# Reading a helical minibinder's interface with a SnoaL-like protein

The starting design is a 64-residue minibinder that lays two helices against a largely helical patch of its target, a SnoaL-like domain-containing protein.

Target sequence: MTDWPTVHENVVRQFRIAWESPAPHAWDGFLDDSVRFVQPMLRDGIGPALWWEEFARTQALLPDLRVEVLRWAGVKENVFIHIRFSATAGGRPLSWEAVDLLKLSPDGRLLFRESFFDSVPPATALLLRPRVWLRWWRSGVGPLTTRRRFLPPIHPTN

Starting binder: SLEEAIREMLSQAEETLAEFEREEEERSDDEDSDEDEEEYAEYFGFFVQQTIAVLEYLLRELQQ

Here is the predicted structure of the unmutated complex.
């Protein structure tokens, strides 16, 4: 029988730690090789390599992106984490909230992550800041959900 | 004010267009350019140009 409360606590702790020094590979310690990602403004897909690319896109747009865990709850393999994103874009604050659903293996590896948030407020804030648009376009981060499938690669892997 | 906000957005859009055009001149000299990237860049350039036109229009309407 899986000790789900301990698994949940460990995963949330790892989530917080990864966000203390965010980088594409900061989550490698708990990503399953078959992990699936679903999120607004970025590509959906499978595998840590997708995560590295999409996080790199996000970081190219918002190099100082930070996350605060506001609250969380878990039931068996599922954990919901309510988070606040904060960043600077065009010299001005940018913030929005999301709920991440994590589905876990019994040993606490991440099998699935979906991020739920309203992308209209952050996209609107970016639309009102033309100074950021070239960076936004080059990052490949979508304005809403309409461009996720056809984003160009940011960079071949170094 | 609304007028001040529009002027600021216009200034930023013009700055962004100038930076984009400079970068595109450098990219077009590179014969390795991907056709999909060229089309992608054309959409962005068009979007910024149309935004400038709209902002100029709105500014003229506010000044009447």
């Amino acid at each position: 029988m899986t000790d789900w409360p301990t698994v949940h606590e460990n995963v949330v702790r790892q989530f917080r730690i990864a966000w203390e020094s965010p980088a594409p590979h900061a989550w490698d310690g708990f990503l399953d090789d078959s992990v699936r990602f679903v999120q607004p403004m970025l590509r959906d897909g499978i595998g840590p390599a997708l995560w590295w690319e999409e996080f790199a896109r996000t970081q190219a747009l918002l190099p100082d992106l930070r996350v605060e865990v506001l609250r969380w709850a878990g039931v068996k393999e599922n954990v919901f984490i309510h988070i606040r994103f904060s960043a600077t874009a065009g010299g001005r604050p940018l913030s929005w909230e999301a709920v991440d659903l994590l589905k876990l293996s019994p040993d606490g590896r991440l099998l699935f992550r979906e991020s739920f948030f309203d992308s209209v407020p952050p996209a609107t804030a970016l639309l009102l800041r033309p100074r950021v648009w070239l960076r936004w376009w080059r990052s490949g981060v979508g304005p809403l959900t309409t461009r996720r499938r056809f984003l160009p690669p940011i960079h071949p892997t170094n | 004010s609304l007028e001040e906000a529009i002027r600021e957005m216009l200034s930023q859009a013009e700055e962004t267009l100038a930076e984009f055009e400079r970068e595109e001149e450098e990219r077009s000299d590179d014969e390795d350019s991907d056709e999909d990237e060229e089309e992608y860049a054309e959409y962005f350039g068009f979007f910024v140009q149309q935004t400038i036109a709209v902002l100029e229009y709105l500014l003229r309407e506010l000044q009447q």

Binder helix 1 runs past the target's L128, P130, R131, L134 and R138, offering a mixture of hydrophobic and acidic side chains. Helix 2 faces mainly the target's tryptophans W133 and W137. All structures here are computed, and each effect reflects how a predictive model rates the interface, with nothing measured in the lab.

Each candidate makes one change to the baseline, the best design so far, and is compared with it.

## Helix 1 beside the target's R131

The first candidate, E15D, is predicted to weaken binding. In the baseline, the binder's E15 forms a salt bridge with the target's R131, whereas D15 finds no lasting partner. Aspartate keeps the charge but is one methylene shorter, so the likely problem is reach. Elsewhere, the binder's E19 gains a salt bridge to the target's R138, and the binder's R27 no longer lies close to that like-charged residue, but these adjustments evidently do not compensate. The starting design remains the baseline.

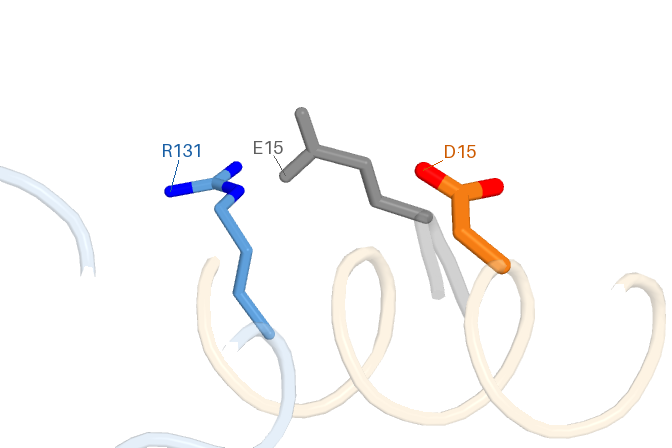
E15D beside the target's R131, with the old side chain in gray, the new one in orange and target residues in blue. Dashes in these pictures mark polar contacts in a single prediction; some don't hold up in repeat predictions, and the text doesn't count them.

## Helix 2 and the tryptophan patch

F44Y is predicted to weaken binding sharply. The binder's F44 nestles against the target's W133, L134 and W137, and with tyrosine there the model cannot place the binder reliably. Tyrosine adds only a hydroxyl, but that group needs room and a hydrogen-bond partner, which this hydrophobic spot may not supply.

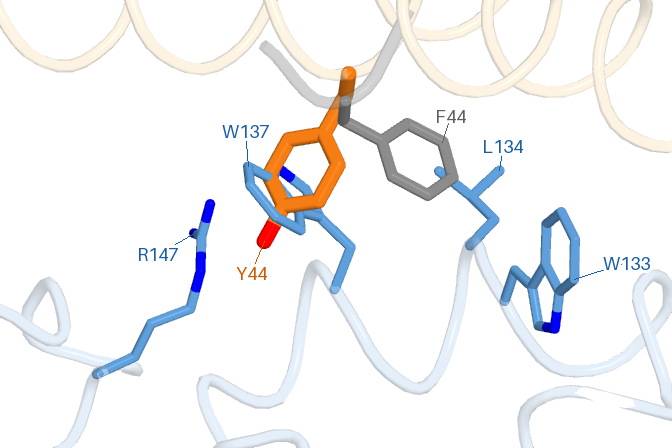
F44Y laid onto the baseline pose, with the target's W133, L134, W137 and R147.

One helical turn along, V48R also brings a large predicted loss of binding. The binder's V48 only grazes the target's W133, and the arginine version yields no trustworthy arrangement of the complex. A long, positive side chain plausibly fits poorly beside a hydrophobic patch flanked by target arginines. Even a residue with little contact can limit what its position accepts.

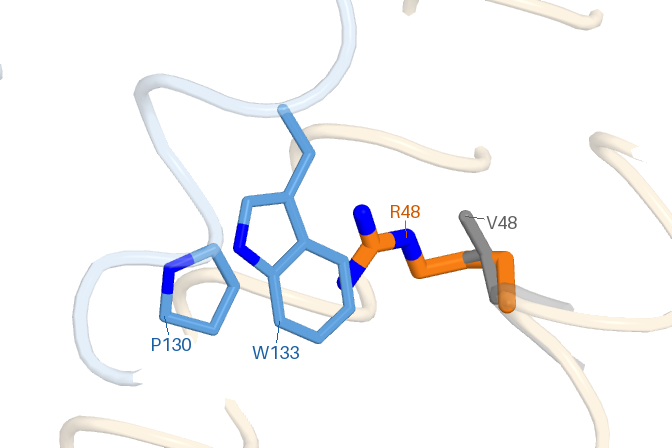
V48R laid onto the baseline pose, near the target's P130 and W133.

With F44M, predicted binding is much weaker. Methionine touches the same target residues as phenylalanine, W133, L134 and W137, but the binder settles differently and its E8 loses a salt bridge to the target's R131. A flexible chain can reach the same neighbours as a flat, rigid ring while perhaps supporting them less well.

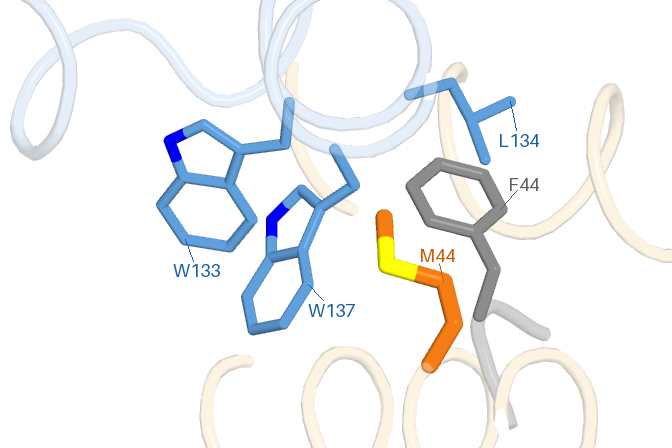
F44M among the target's W133, L134 and W137.

## Helix 1 beside the target's W137 and R138

E24W is predicted to weaken binding. The binder's E24, toward the end of helix 1, pairs with the target's R138. Tryptophan gives up that salt bridge and leans on the target's W137 instead. The exchange suggests that an aromatic contact at this edge is worth less than the complementary charge it replaces.

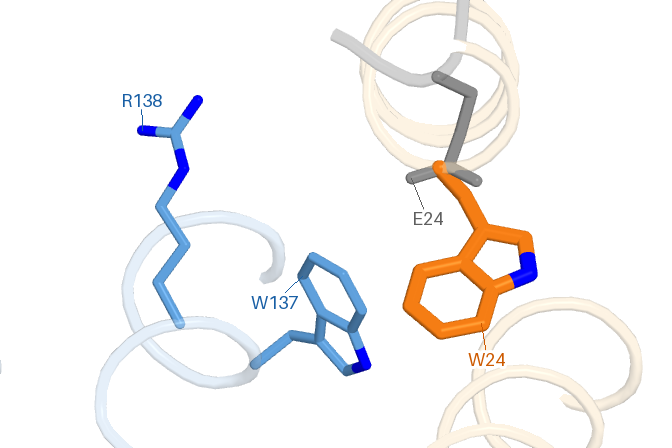
E24W with the target's W137 and R138.

Predicted binding falls steeply with F20M. The binder's F20 rests on the target's L134, while methionine meets W137 and the whole binder repositions. New contacts appear, from binder A13 to target W133, E23 to W137 and F44 to W136. However, the binder's F44 leaves L134 and its E15 loses the bridge to R131. The ring at position 20 may help hold the helices in register with the target.

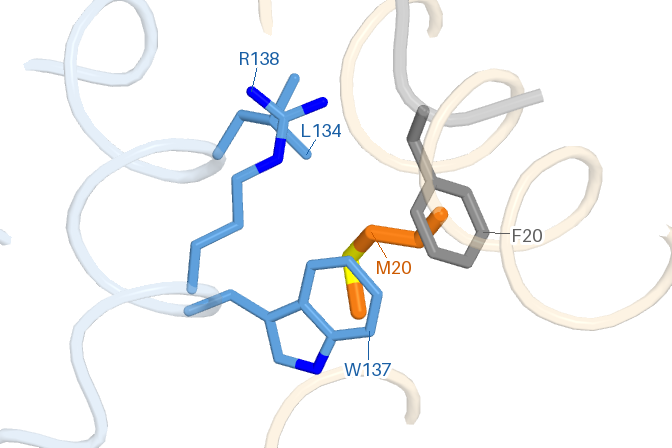
F20M with the target's L134, W137 and R138.

## The helix 2 phenylalanines

The next candidate, F47L, weakens predicted binding. The binder's F47 lies against the target's W133, and leucine makes no consistent contact. It is still hydrophobic, but it is shorter and lacks a ring, so it probably cannot span the gap to the tryptophan.

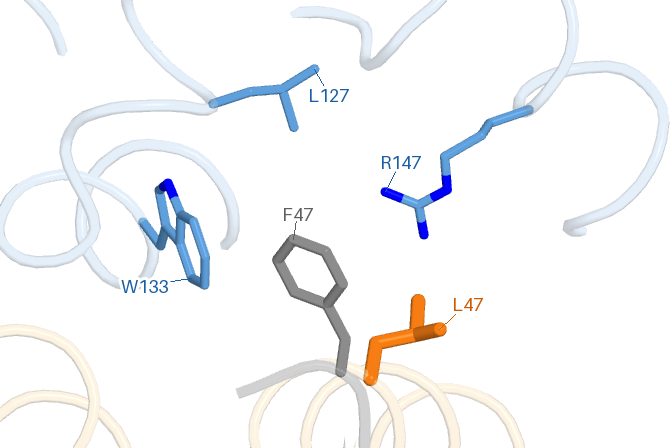
F47L near the target's L127, W133 and R147.

F44V is predicted to weaken binding severely. The contacts of the binder's F44 with the target's W133, L134 and W137 give way to a complex that the model cannot position with confidence. Valine would fill far less of the space, and its branching near the backbone is also less suited to a helix. The starting design is still the baseline.

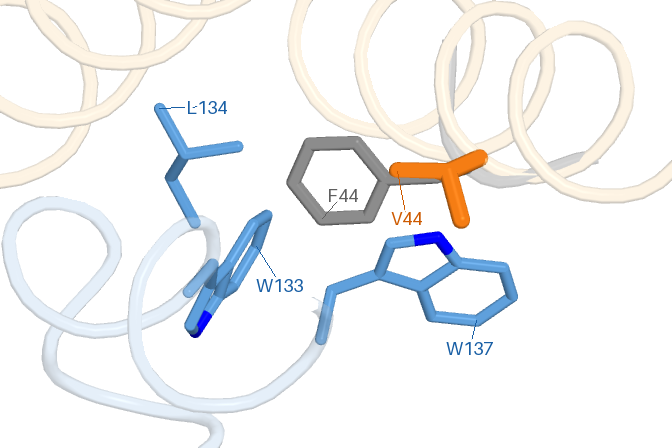
F44V laid onto the baseline pose, with the target's W133, L134 and W137.

## Glutamates along helix 1

For E8A, the prediction is weaker binding. Near the start of helix 1, the binder's E8 forms a salt bridge with the target's R131. Alanine has neither the charge nor the length for this and makes no sustained contact. Although alanine favors helices, that does not seem to offset the missing partner for the arginine.

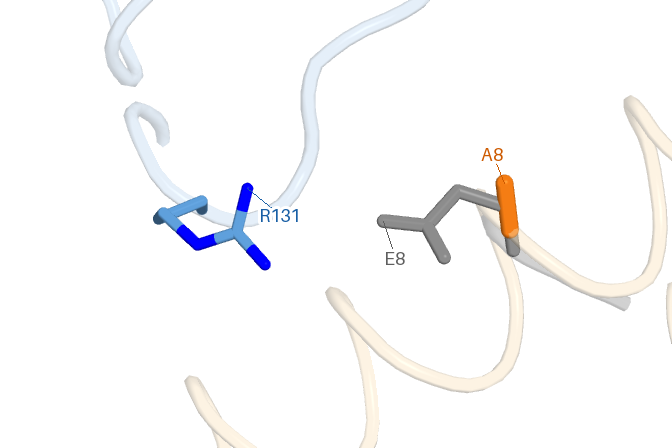
E8A beside the target's R131.

At the same position, E8W is predicted to weaken binding greatly. It too removes the carboxylate that pairs with the target's R131, and this time the binder's placement is uncertain. Lost charge could account for part of both results, with the bulky indole adding a problem of fit, though there is no dependable structure in which to check this.

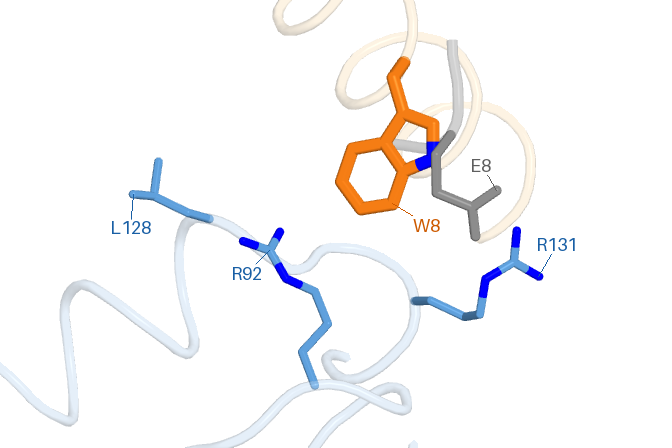
E8W with the target's R92, L128 and R131.

E19R lowers predicted binding strength. Midway along helix 1, the binder's E19 touches the target's L134, and arginine keeps that contact, so the contacts alone do not explain the loss. One possibility is that a positive charge is unwelcome near the target's R138.

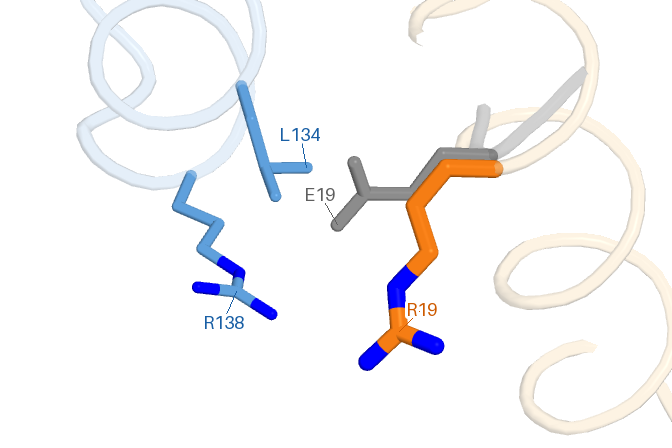
E19R with the target's L134 and R138, the old binder laid onto the new pose.

Binding is predicted to be far weaker with E19Y. Glutamate's contact with the target's L134 might suggest room for a more hydrophobic residue, yet the tyrosine candidate has no well-defined docking position. Both replacements at binder position 19 remove an acid and add size, and either feature could matter. Neither is kept.

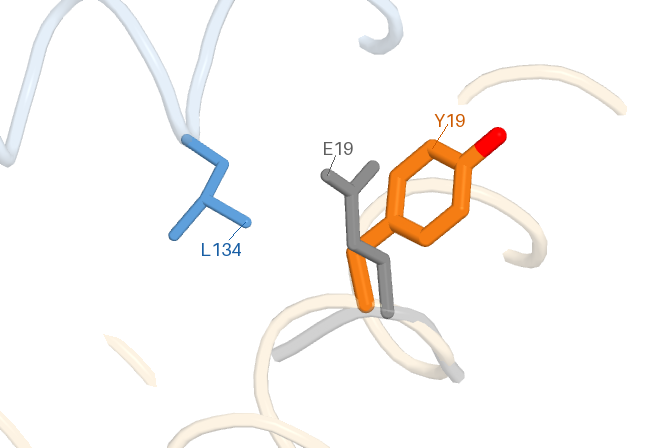
E19Y laid onto the baseline pose, beside the target's L134.

## Polar residues around the target's P130 and W133

T51S is predicted to strengthen binding. On helix 2, the binder's T51 touches the target's W133, and serine preserves that contact with one methyl group fewer. The smaller residue may let the tryptophan sit more comfortably, although the contacts do not settle the reason. The binder's R27 also moves out of range of the target's R138, but that happens in several candidates predicted to bind more weakly, so it is a poor explanation by itself. The T51S design becomes the baseline.

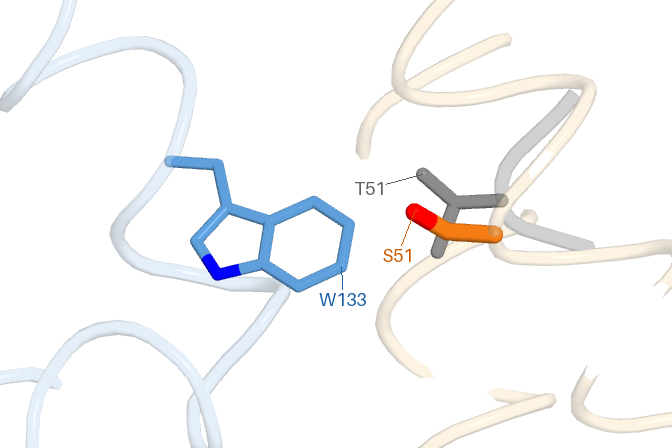
T51S beside the target's W133.

Made on this baseline, Q12E leaves predicted binding essentially unchanged. The binder's Q12, on helix 1, lies against the target's P130 and R131 and hydrogen-bonds to the R131 backbone. Glutamate retains all of this and adds salt bridges to the target's R92 and R131, while the binder's E8 loses its own bridge to R131. The acids may be competing for the same arginine, so that gain and loss roughly cancel. The baseline keeps Q12.

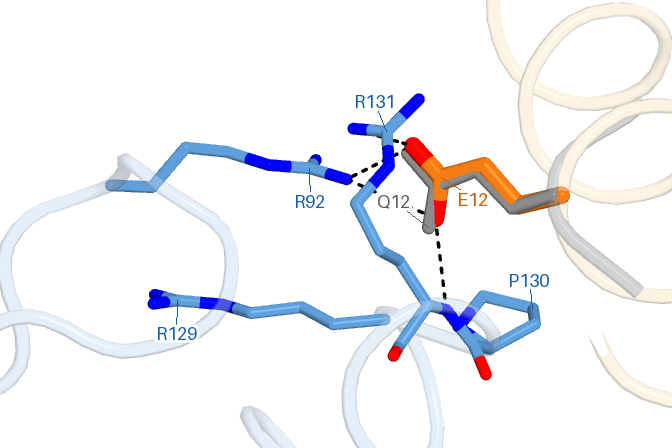
Q12E among the target's R92, R129, P130 and R131.

## Helix 2 from the target's R147 to W133

Y40D gives stronger predicted binding. In the current baseline, the binder's Y40, early in helix 2, only brushes the target's W137, T146 and F150. Aspartate forms a hydrogen bond to W137 and a salt bridge to the target's R147, and the binder's F20 now reaches W137 as well. A loosely engaged ring has apparently been traded for a short side chain that suits both the arginine's charge and the tryptophan's ability to donate a hydrogen bond. The baseline now carries T51S and Y40D.

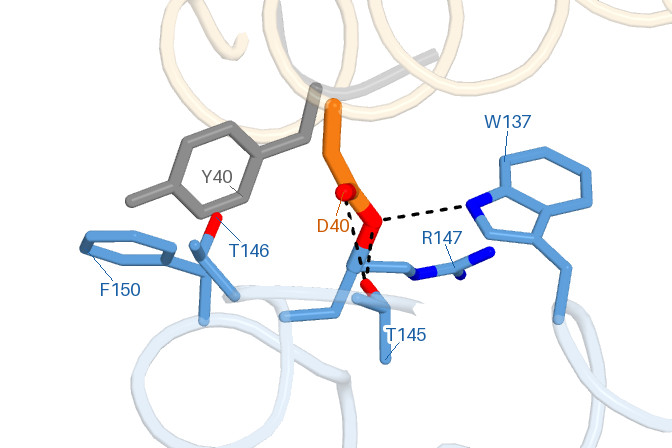
Y40D with the target's W137, T145, T146, R147 and F150.

F44L, made on that baseline, is predicted to weaken binding substantially. Where the binder's F44 touches the target's W133, L134 and W137, leucine reaches only W137, and the binder's F20 loses its contact with that tryptophan. Together with the tyrosine, methionine and valine results, this suggests that the site needs phenylalanine's particular shape: a broad ring with no polar tip.

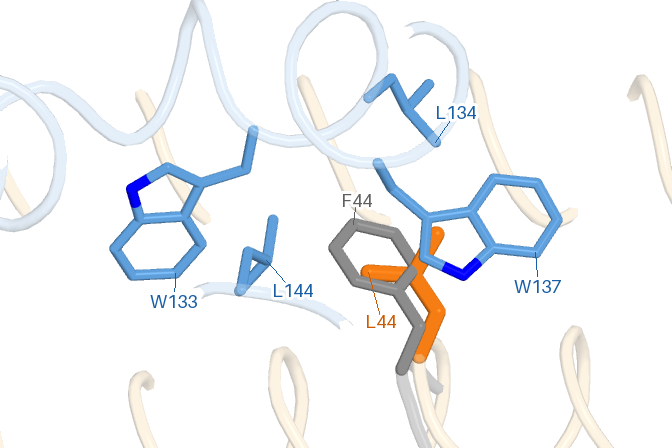
F44L with the target's W133, L134, W137 and L144.

Next door, Y43R makes little difference to predicted binding. Neither tyrosine nor arginine at this binder position keeps a regular contact with the target, which probably explains why such a different side chain is tolerated. The baseline retains Y43.

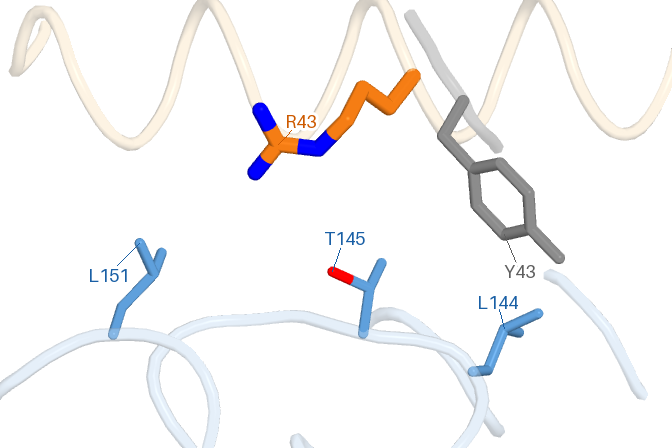
Y43R near the target's L144, T145 and L151.

F47R is predicted to weaken binding. In this baseline, the binder's F47 contacts the target's L144 as well as W133, and arginine holds on to neither. Leucine also lost contact here, so neither hydrophobicity nor length seems sufficient alone. The aromatic ring is probably what fits this surface.

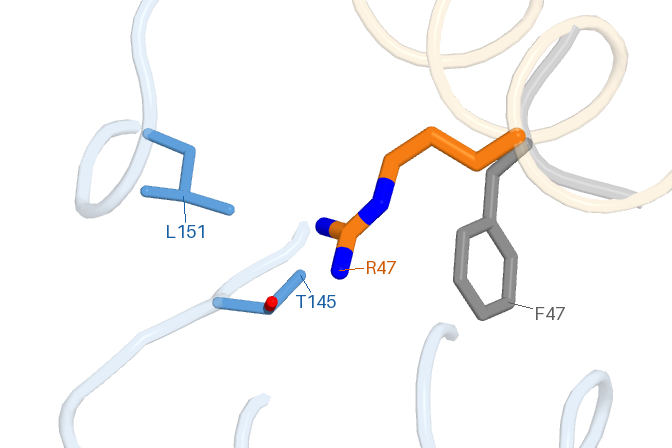
F47R near the target's T145 and L151, the old binder laid onto the new pose.

## Helix 1 against the target's L134 and W137

Repeated on the baseline containing S51 and D40, F20M again causes a large drop in predicted binding. The binder's F20 now spans the target's L134 and W137, whereas methionine touches only L134. In the earlier background it met only W137. In neither setting does it cover both, which supports the inference that this position benefits from a broad, rigid side chain. The change is not kept.

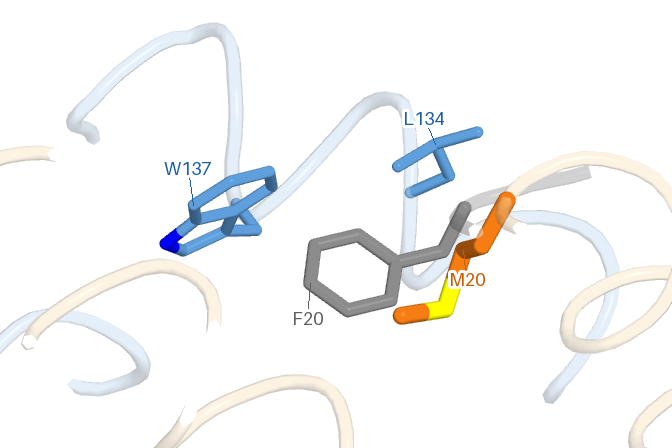
F20M with the target's L134 and W137.

## The resulting complex

The best design carries T51S and Y40D. It is predicted to bind far more strongly than the starting design, and its interface is modelled with confidence.

Final binder: SLEEAIREMLSQAEETLAEFEREEEERSDDEDSDEDEEEDAEYFGFFVQQSIAVLEYLLRELQQ

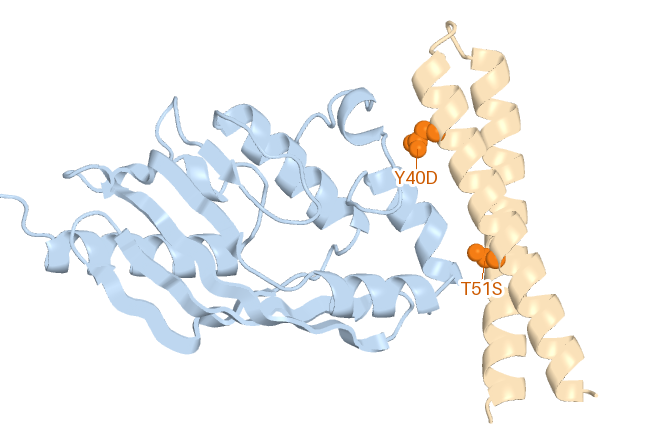
The whole final complex, with the target in pale blue, the binder in pale orange and the side chains that differ from the start as orange spheres.

## What this target wants from a binder

The predictions favor an aromatic center against the target's W133, L134 and W137. Binder positions 20 and 44 are especially demanding, with every tested replacement of phenylalanine bringing a large predicted loss. Phenylalanine is also preferred at 47, against the target's W133 and L144. At 51, beside W133, the smaller serine is favored over threonine.

Around that center, the predictions favor acids that can reach the target's arginines: binder E8 and E15 for R131, E19 and E23 for R138, and D40 for R147 and the neighbouring W137. Glutamate is also preferred to tryptophan at 24, although its salt bridge is absent from the final model. The binder's M9, A13, T16 and Q12 fit around the target's P130, and the final model shows binder A41 against W137. Of these, only position 12 is varied, and it accepts glutamate without a net predicted gain.

The predictions argue against swapping the interface phenylalanines for aliphatic residues, adding a hydroxyl at 44, shortening the acid at 15, or putting large aromatics in place of the glutamates at 8, 19 and 24. They also disfavor arginine at 19, 47 and 48, while tolerating it at 43, where it stays clear of the target.